The target, a bacterial two-component system response regulator (possibly a single domain of it): MPKILLVEDDEDSYDMLMGRIEHKGYEVDLATTGEESLDMVGEANYDLILMDIRLPGFDGYEATDRIRERSDGDRYVPIIAITAYALEEDREKALAAGCDDYHAKPVHFSKLIEQMETLLGEEKAAPGQKAERE

The starting design, a 64-residue minibinder: SMTIEELKDEIEEAAQIMDMYAKRAIKAKKEGNKEVFKVSMRRFFRFRKYKKELKAELKRKEAQ

Backbone model:
Amino acid sequence: MPKILLVEDDEDSYDMLMGRIEHKGYEVDLATTGEESLDMVGEANYDLILMDIRLPGFDGYEATDRIRERSDGDRYVPIIAITAYALEEDREKALAAGCDDYHAKPVHFSKLIEQMETLLGEEKAAPGQKAERE
Amino acid sequence: SMTIEELKDEIEEAAQIMDMYAKRAIKAKKEGNKEVFKVSMRRFFRFRKYKKELKAELKRKEAQ
């Protein structure tokens, strides 16, 4: 059973996403800050991370960058950025920070699941498969 | 915008998620797990609201 880390501070958003993700048969844990996400990645193995970019404290790009610094050489975890802004510049920022894909709000759950399944199905030896999924 | 069939599918999925949280809330109450009970009930009602919105949209599309 794939284990997902959702990083999201908005209660309405994370309640809805967690319910849908669990219903699809995934296990999902929640972090509500970038710092909490780092702690949780250090304590457990996740198969994929859903990273909201807007977080209290340091943002999801900073959290992603720090996750990538820690995971160098041993384990690579795919990360999908979830962002309110879907401009080309925002996509480029997500990829530069080390995200594997991005998803613009409002969340289209069927599309998000496809993005997750694609990344979960890939064998990974190194970081940095960067693909636009829109 | 969702089609009529997509709306019906979403309504059914929301109902299944509501059932999942209702069962979890009942178990949590029996076990005295107040936090799991609270979260399960909150999520139950969020999906109930979502289902109600979908039903309203379905009614509008069927009425044309």
């Amino acid at each position: 059973m794939p284990k997902i880390l959702l990083v999201e501070d908005d209660e309405d958003s994370y309640d809805m996403l967690m319910g849908r993700i669990e219903h699809k048969g995934y296990e999902v844990d929640l972090a509500t800050t970038g710092e909490e996400s780092l702690d949780m990645v250090g304590e457990a193995n996740y198969d994929l991370i859903l990273m909201d970019i807007r977080l209290p404290g340091f943002d999801g790009y900073e959290a992603t960058d720090r996750i990538r610094e820690r995971s160098d050489g041993d384990r690579y975890v795919p990360i999908i950025a979830i962002t309110a802004y879907a401009l080309e510049e925002d996509r480029e920022k997500a990829l530069a920070a080390g995200c594997d894909d991005y998803h613009a709000k409002p969340v289209h759950f069927s599309k998000l699941i496809e993005q997750m399944e694609t990344l979960l199905g890939e064998e990974k030896a190194a970081p940095g498969q960067k693909a636009e999924r829109e | 915008s969702m089609t009529i069939e997509e709306l019906k599918d979403e309504i059914e999925e929301a109902a299944q998620i509501m059932d999942m949280y209702a069962k979890r809330a009942i178990k949590a109450k029996k076990e005295g797990n107040k936090e799991v009970f609270k979260v399960s009930m909150r999520r139950f009602f969020r999906f109930r609201k979502y289902k109600k919105e979908l039903k309203a949209e379905l009614k509008r599309k069927e009425a044309q």

The site is a helical surface of the target. Target Glu11, Asp12 and Asp15 form an acidic patch near Tyr14; target Met16, Met18 and Gly19 make a less polar middle; and target Arg20, Glu22 and His23 lie beyond. The binder meets this surface with two helices, the first covering the His23 end and the second the acidic patch and middle. Below, residues belong to the binder unless marked as the target's. All complexes are modeled, and the binding outcomes are predictions drawn from them rather than measurements.

## Step 1: Arg43Ile

Arg43, on the second helix, forms a salt bridge with target Asp15 and lies against target Met18. Relative to the starting design, Arg43Ile is predicted to bind worse. Isoleucine touches only target Asp15, and Tyr21 loses its hydrogen bond to the backbone of target Gly19. New contacts made by Glu13 and Met20 apparently do not compensate, and the substitution is dropped.

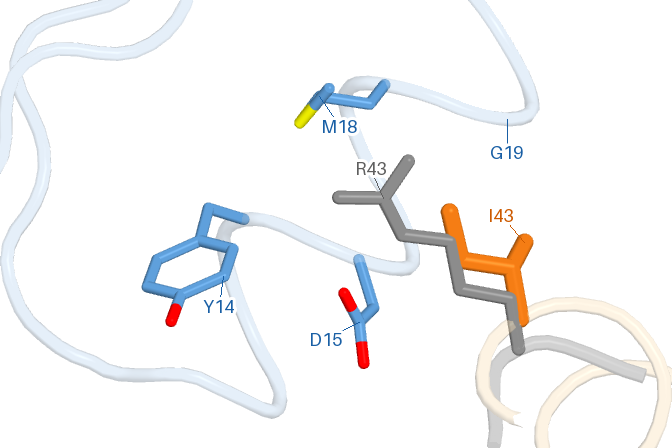
Arg43Ile, with the old side chain gray, the new one orange, and target Tyr14, Asp15, Met18 and Gly19 blue. Each close-up shows one of several predicted models, with close polar atoms joined by dashes; a bond that most other predictions lack is treated as absent in the text.

## Step 2: Glu13Ile

Glu13, on the first helix, rests against target His23. Glu13Ile registers in the prediction as probably tighter than the starting design. Isoleucine keeps that contact and adds target Arg20, although Gln16 and Phe47 lose some packing. A branched hydrocarbon may suit the histidine ring and the aliphatic stem of the arginine. This variant becomes the working design.

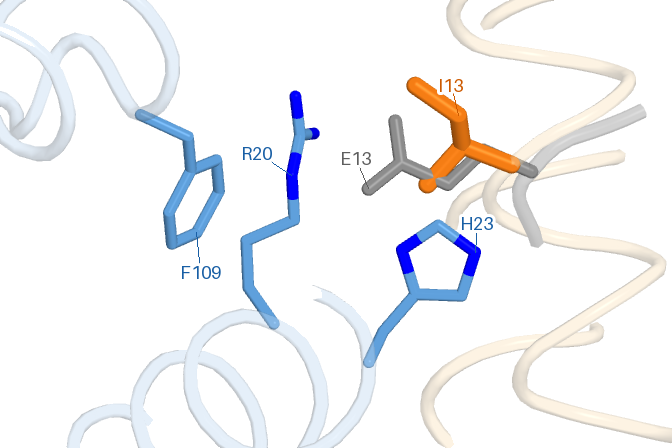
Glu13Ile beside target Arg20, His23 and Phe109.

## Step 3: Arg43Ile

With Ile13 in place, Arg43Ile again replaces the arginine that meets target Asp15 and Met18. It leaves a weaker predicted binder. The salt bridge, the methionine contact and the Tyr21 hydrogen bond disappear as before, and Ile13 separates from target Arg20. These losses seem to outweigh added packing elsewhere, so Arg43 stays.

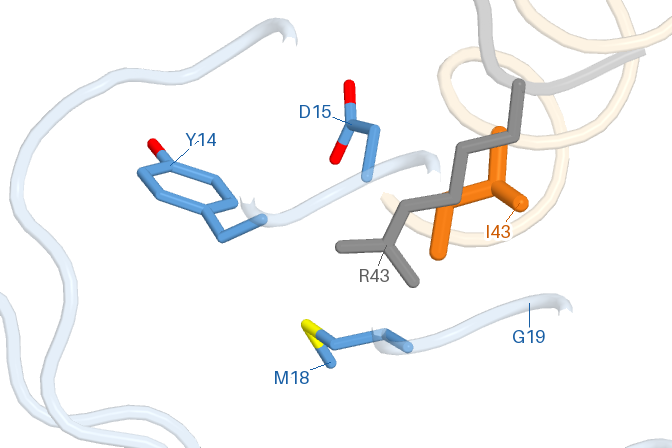
Arg43Ile among target Tyr14, Asp15, Met18 and Gly19.

## Step 4: Glu10Gln

Glu10, on the first helix, forms a salt bridge with target Arg20. Against the working design, Glu10Gln is computed to be worse. Glutamine still hydrogen-bonds to the arginine and is nearly the same size, which suggests that the negative charge itself contributes. Glu10 is retained.

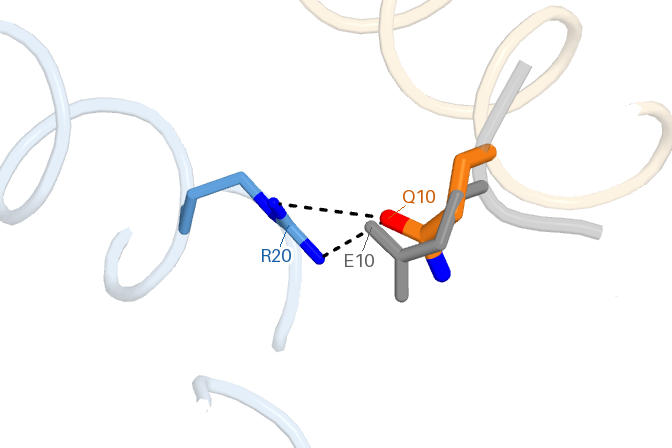
Glu10Gln opposite target Arg20.

## Step 5: Arg42Glu and Phe47Ile

On the second helix, Arg42 pairs with target Glu11 and Asp15, while Phe47 covers target Met16 and Gly19. The prediction marks the double substitution as probably far looser than the working design, and it is discarded. The variant cannot be placed reliably on the target. Repulsion at the acidic patch and loss of the aromatic ring are both plausible causes.

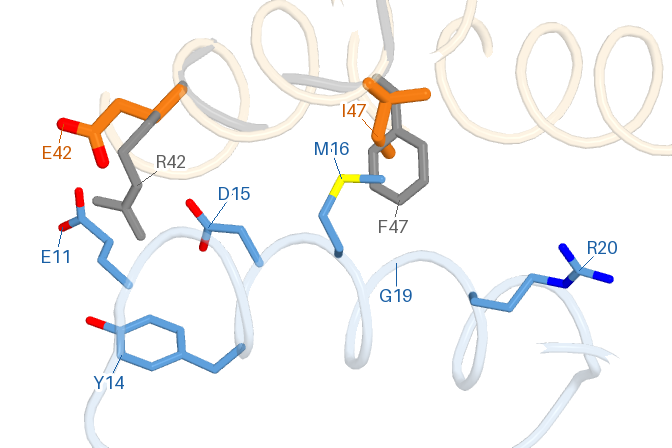
Arg42Glu and Phe47Ile, overlaid on the earlier design's pose, near target Glu11, Asp15, Met16 and Gly19.

## Step 6: Ala14Ser, Gln16Glu, Arg43Ile and Phe47Lys

Ala14 has no persistent target contact, Gln16 hydrogen-bonds to target His23, Arg43 meets target Asp15 and Met18, and Phe47 covers target Met16 and Gly19. The set leaves a much weaker predicted binder and is rejected. No dependable binding arrangement emerges. A charged lysine over the nonpolar middle could be costly, but its effect is not isolated.

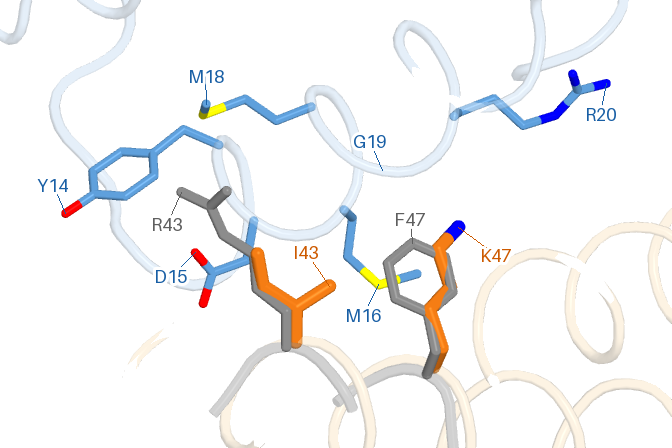
Phe47Lys and Arg43Ile near target Asp15, Met16, Met18 and Gly19.

## Step 7: Arg46His and Phe47Trp

Arg46 forms salt bridges with target Glu11, Asp12 and Asp15, next to where Phe47 meets target Met16 and Gly19. Compared with the working design, modeled binding is worse. His46 hydrogen-bonds to the aspartates, Trp47 extends to target Arg20 and Phe109, and Arg43 loses target Met18. The larger ring may fail to repay the lost charge pairing, or may itself fit poorly. Neither substitution is kept.

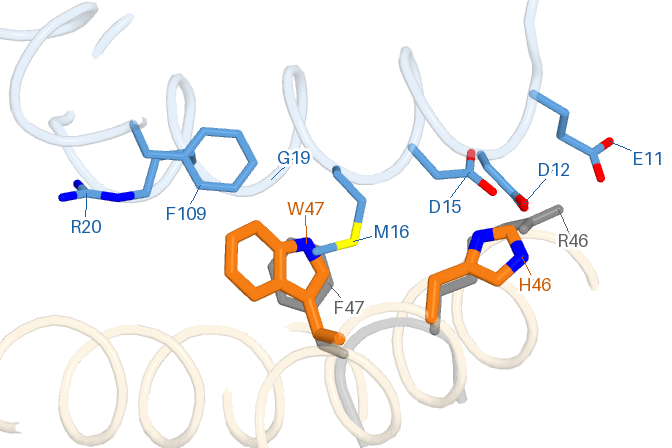
Arg46His and Phe47Trp with target Glu11, Asp12, Asp15, Met16, Arg20 and Phe109.

## Step 8: Gln16Glu and Arg46Lys

Gln16, on the first helix, hydrogen-bonds to target His23, and Arg46 spans the acidic patch. This pair of substitutions is predicted to be probably tighter than the working design. Glu16 keeps the hydrogen bond, and Lys46 keeps the salt bridges while no longer lying against target Glu11. Such similar contacts do not explain the gain, although a carboxylate may be the better acceptor for histidine. Both are carried forward.

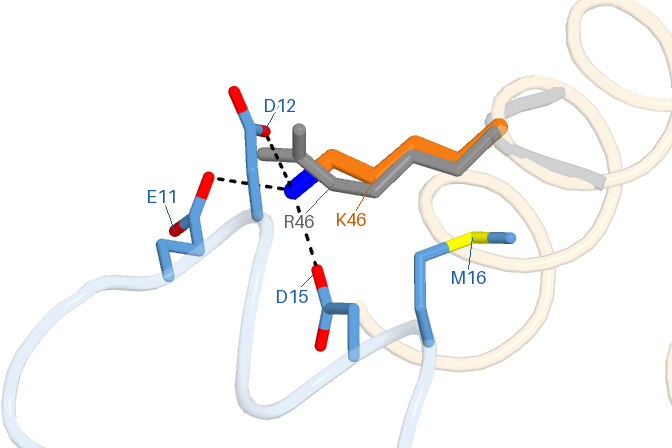
Arg46Lys facing target Glu11, Asp12, Asp15 and Met16.

## Step 9: Ala56Val

Ala56 sits late in the second helix, without lasting target contact. Ala56Val leaves predicted binding about equally good. Valine also stays clear of the target, which probably accounts for the indifference. The working design is unchanged.

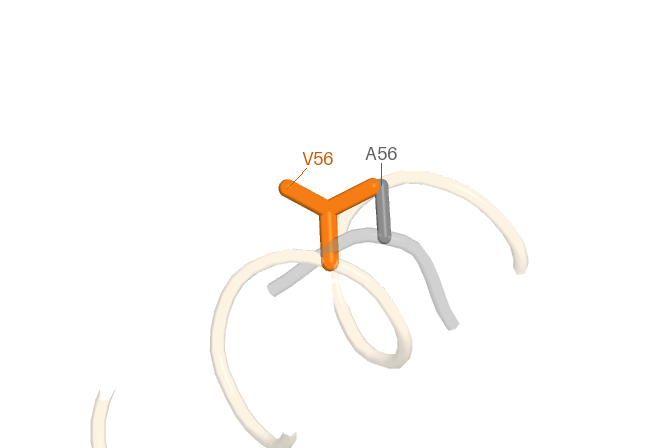
Ala56Val, with no target residue near enough to be drawn.

## Step 10: Arg43Ile, Lys52Gly, Leu54Val and Ala56Val

Of these second-helix residues, only Arg43 engages the target, at its Asp15 and Met18. Set against the working design, the combination is predicted to bind better. Ile43 touches target Asp15 without a salt bridge, and the other new residues remain off the interface. Tyr50 gains a hydrogen bond to target Arg20, which Ile13 ceases to touch.

Arg43Ile alone is unfavorable in earlier backgrounds and Ala56Val alone is neutral, so the gain appears to depend on context or on the other substitutions. The second helix may settle differently, but no single change can be credited. All four enter the working design.

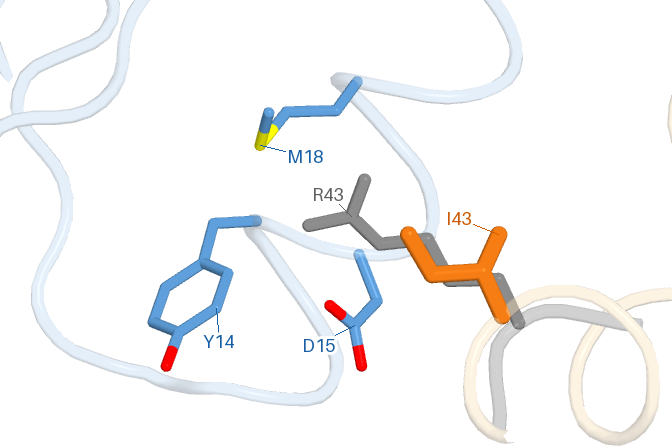
Arg43Ile next to target Tyr14, Asp15 and Met18.

## Step 11: Glu31Ala, Lys38Arg, Lys46Arg and Val54Leu

Lys46 pairs with target Glu11, Asp12 and Asp15, whereas the other residues make no regular target contact. The variant is flagged as probably looser in the prediction and is set aside. Arg46 touches target Asp12, Asp15 and Met16 but forms a salt bridge only with the first, and Tyr50 loses its bond to target Arg20. Either loss could contribute.

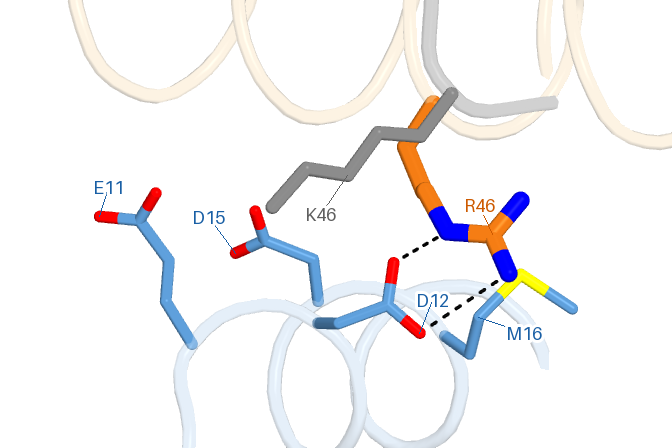
Lys46Arg beside target Glu11, Asp12, Asp15 and Met16.

## Step 12: Thr3Ser, Ile13Glu, Phe45Arg and Lys46Arg

Ile13 rests on target His23 and Lys46 engages the acidic patch; Thr3, in a loop, and Phe45 lack stable target contacts. These substitutions leave a weaker predicted binder and are not adopted. Yet Glu13 adds a salt bridge to target Arg20 and Arg46 preserves those of lysine, so the contacts offer no clear explanation. The result is consistent with the preference for Ile13 in step 2.

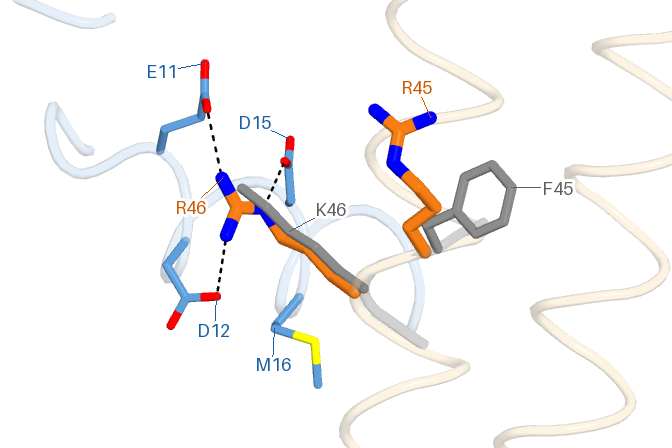
Lys46Arg and Phe45Arg, with target Glu11, Asp12, Asp15 and Met16.

## Step 13: Glu16Leu and Ile17Met

Glu16 hydrogen-bonds to target His23, and Ile17 nestles against target Gly19, Arg20 and His23. Relative to the working design, computed binding is far worse. Leu16 disengages and Met17 loses target Gly19. Ile13 also loses target His23, and Met20 and Tyr21 lose target Glu22, suggesting that the first helix sits less well along its length. The pair is rejected.

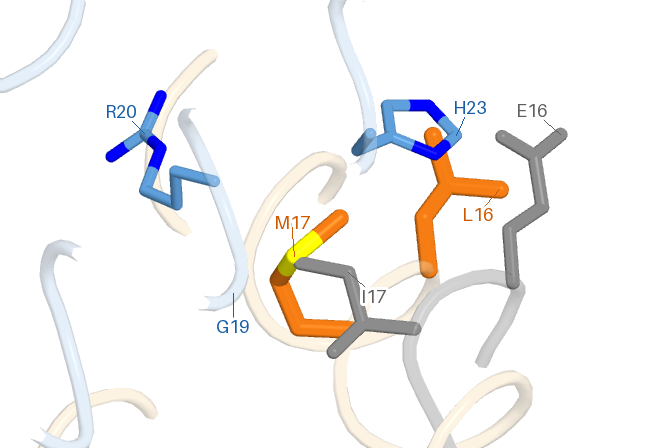
Glu16Leu and Ile17Met near target Gly19, Arg20 and His23.

## Step 14: Glu10Pro, Ile13Gln, Tyr21Phe and Arg42Phe

Glu10 pairs with target Arg20, Ile13 touches target His23, Tyr21 meets target Gly19 and hydrogen-bonds to target Glu22, and Arg42 pairs with target Glu11 and Asp15. The prediction points to probably much looser binding, and the set is dropped. The variant's placement is uncertain. Likely liabilities include the lost charges, the missing tyrosine hydroxyl and a proline within a helix.

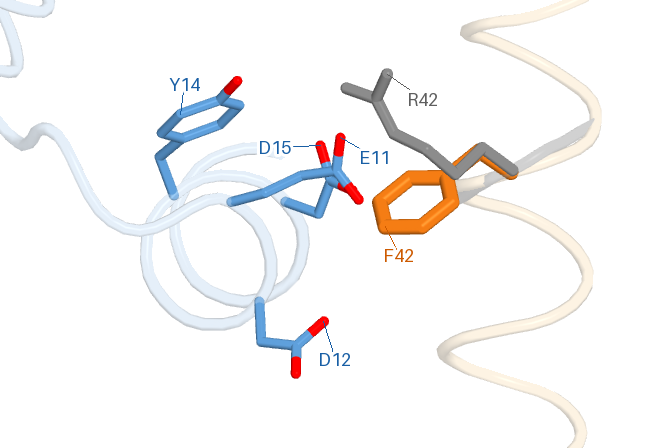
Arg42Phe, overlaid on the earlier design's pose, near target Glu11, Asp12, Tyr14 and Asp15.

## Step 15: Ile43His

Ile43 lies against target Asp15. Ile43His leaves the binder far weaker in the prediction. Histidine keeps that contact and adds a hydrogen bond, while Tyr21 bonds to the backbone of target Gly19. The contacts do not account for the decline, though the cost of stripping water from a polar ring is one possibility. Ile43 stays.

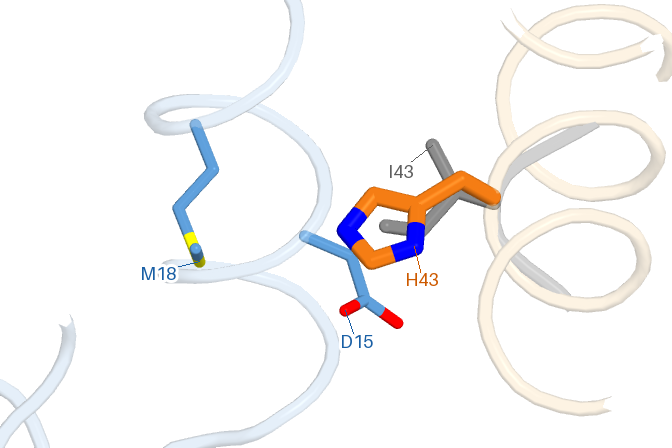
Ile43His beside target Asp15 and Met18.

## Step 16: Glu10Trp and Phe47Gly

Glu10 pairs with target Arg20, and Phe47 covers target Met16, Gly19 and Arg20. Against the working design, expected binding is far worse, and both substitutions are discarded. No trustworthy complex results. Tryptophan cannot supply the salt bridge, and glycine presumably leaves a gap over the middle of the site while loosening the helix.

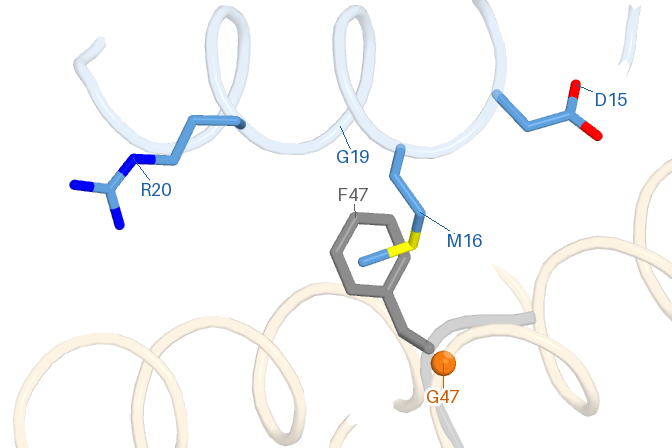
Phe47Gly opposite target Asp15, Met16, Gly19 and Arg20.

## Step 17: Ile13Lys and Lys46Arg

Ile13 touches target His23, and Lys46 pairs with target Glu11, Asp12 and Asp15. The variant is modeled as probably looser than the working design and is not kept. Both new residues retain these partners, so no lost contact explains the result. Lys13 may be repelled by nearby target Arg20, but its effect cannot be separated from that of Arg46.

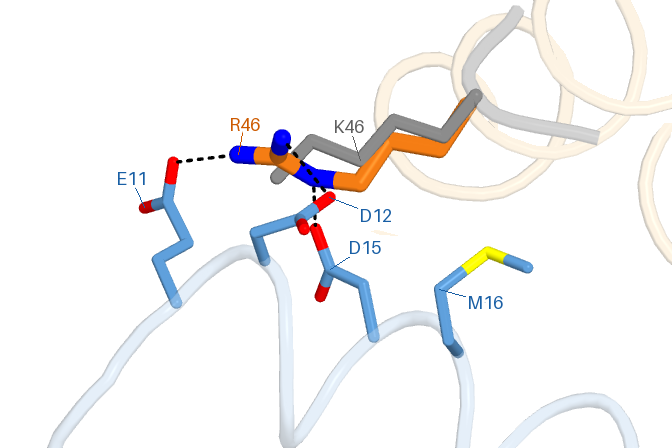
Lys46Arg facing target Glu11, Asp12, Asp15 and Met16.

## The final design and the target's preferences

The best design is that of step 10, predicted to bind far better than the start, with a confidently modeled interface. It carries Glu13Ile, Gln16Glu, Arg43Ile, Arg46Lys, Lys52Gly, Leu54Val and Ala56Val.

Final sequence: SMTIEELKDEIEIAAEIMDMYAKRAIKAKKEGNKEVFKVSMRIFFKFRKYKGEVKVELKRKEAQ

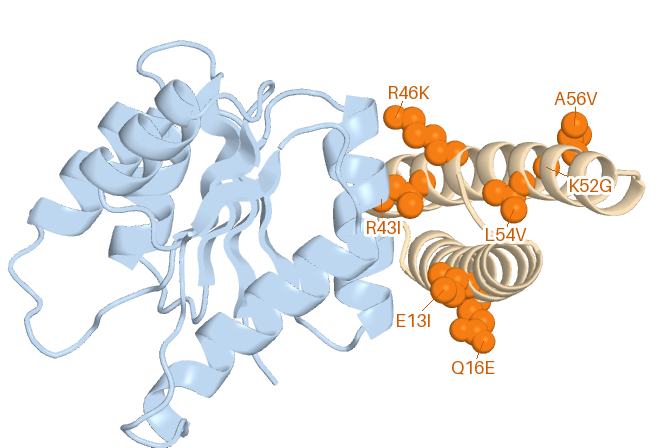
The final complex, with the target pale blue, the binder pale orange and side chains that differ from the start as orange spheres.

On the first helix, the predictions favor an acid at position 10 for target Arg20, branched nonpolar residues at 13 and 17 around target His23, and a hydrogen-bonding partner for that histidine at 16. Met20, Tyr21 and Arg24 meet target Glu22 through packing, a hydrogen bond and a salt bridge, respectively.

On the second helix, they favor positive charges at 42 and 46 facing the acidic patch. Lysine at 46 consistently accompanies better predictions than arginine, although the exchange is never tested alone. Phe47 and Tyr50 provide aromatic cover for target Met16 and reach target Arg20. Position 43 depends on context: arginine beats isoleucine in single substitutions, yet isoleucine belongs to the best combination.

The predictions argue against neutralizing Glu10 or placing histidine at 43, and against combinations that remove Phe47 or Arg42 or replace Glu16 and Ile17 together. They favor matched charges at both ends of a nonpolar center, and an extra hydrogen bond does not by itself ensure improvement.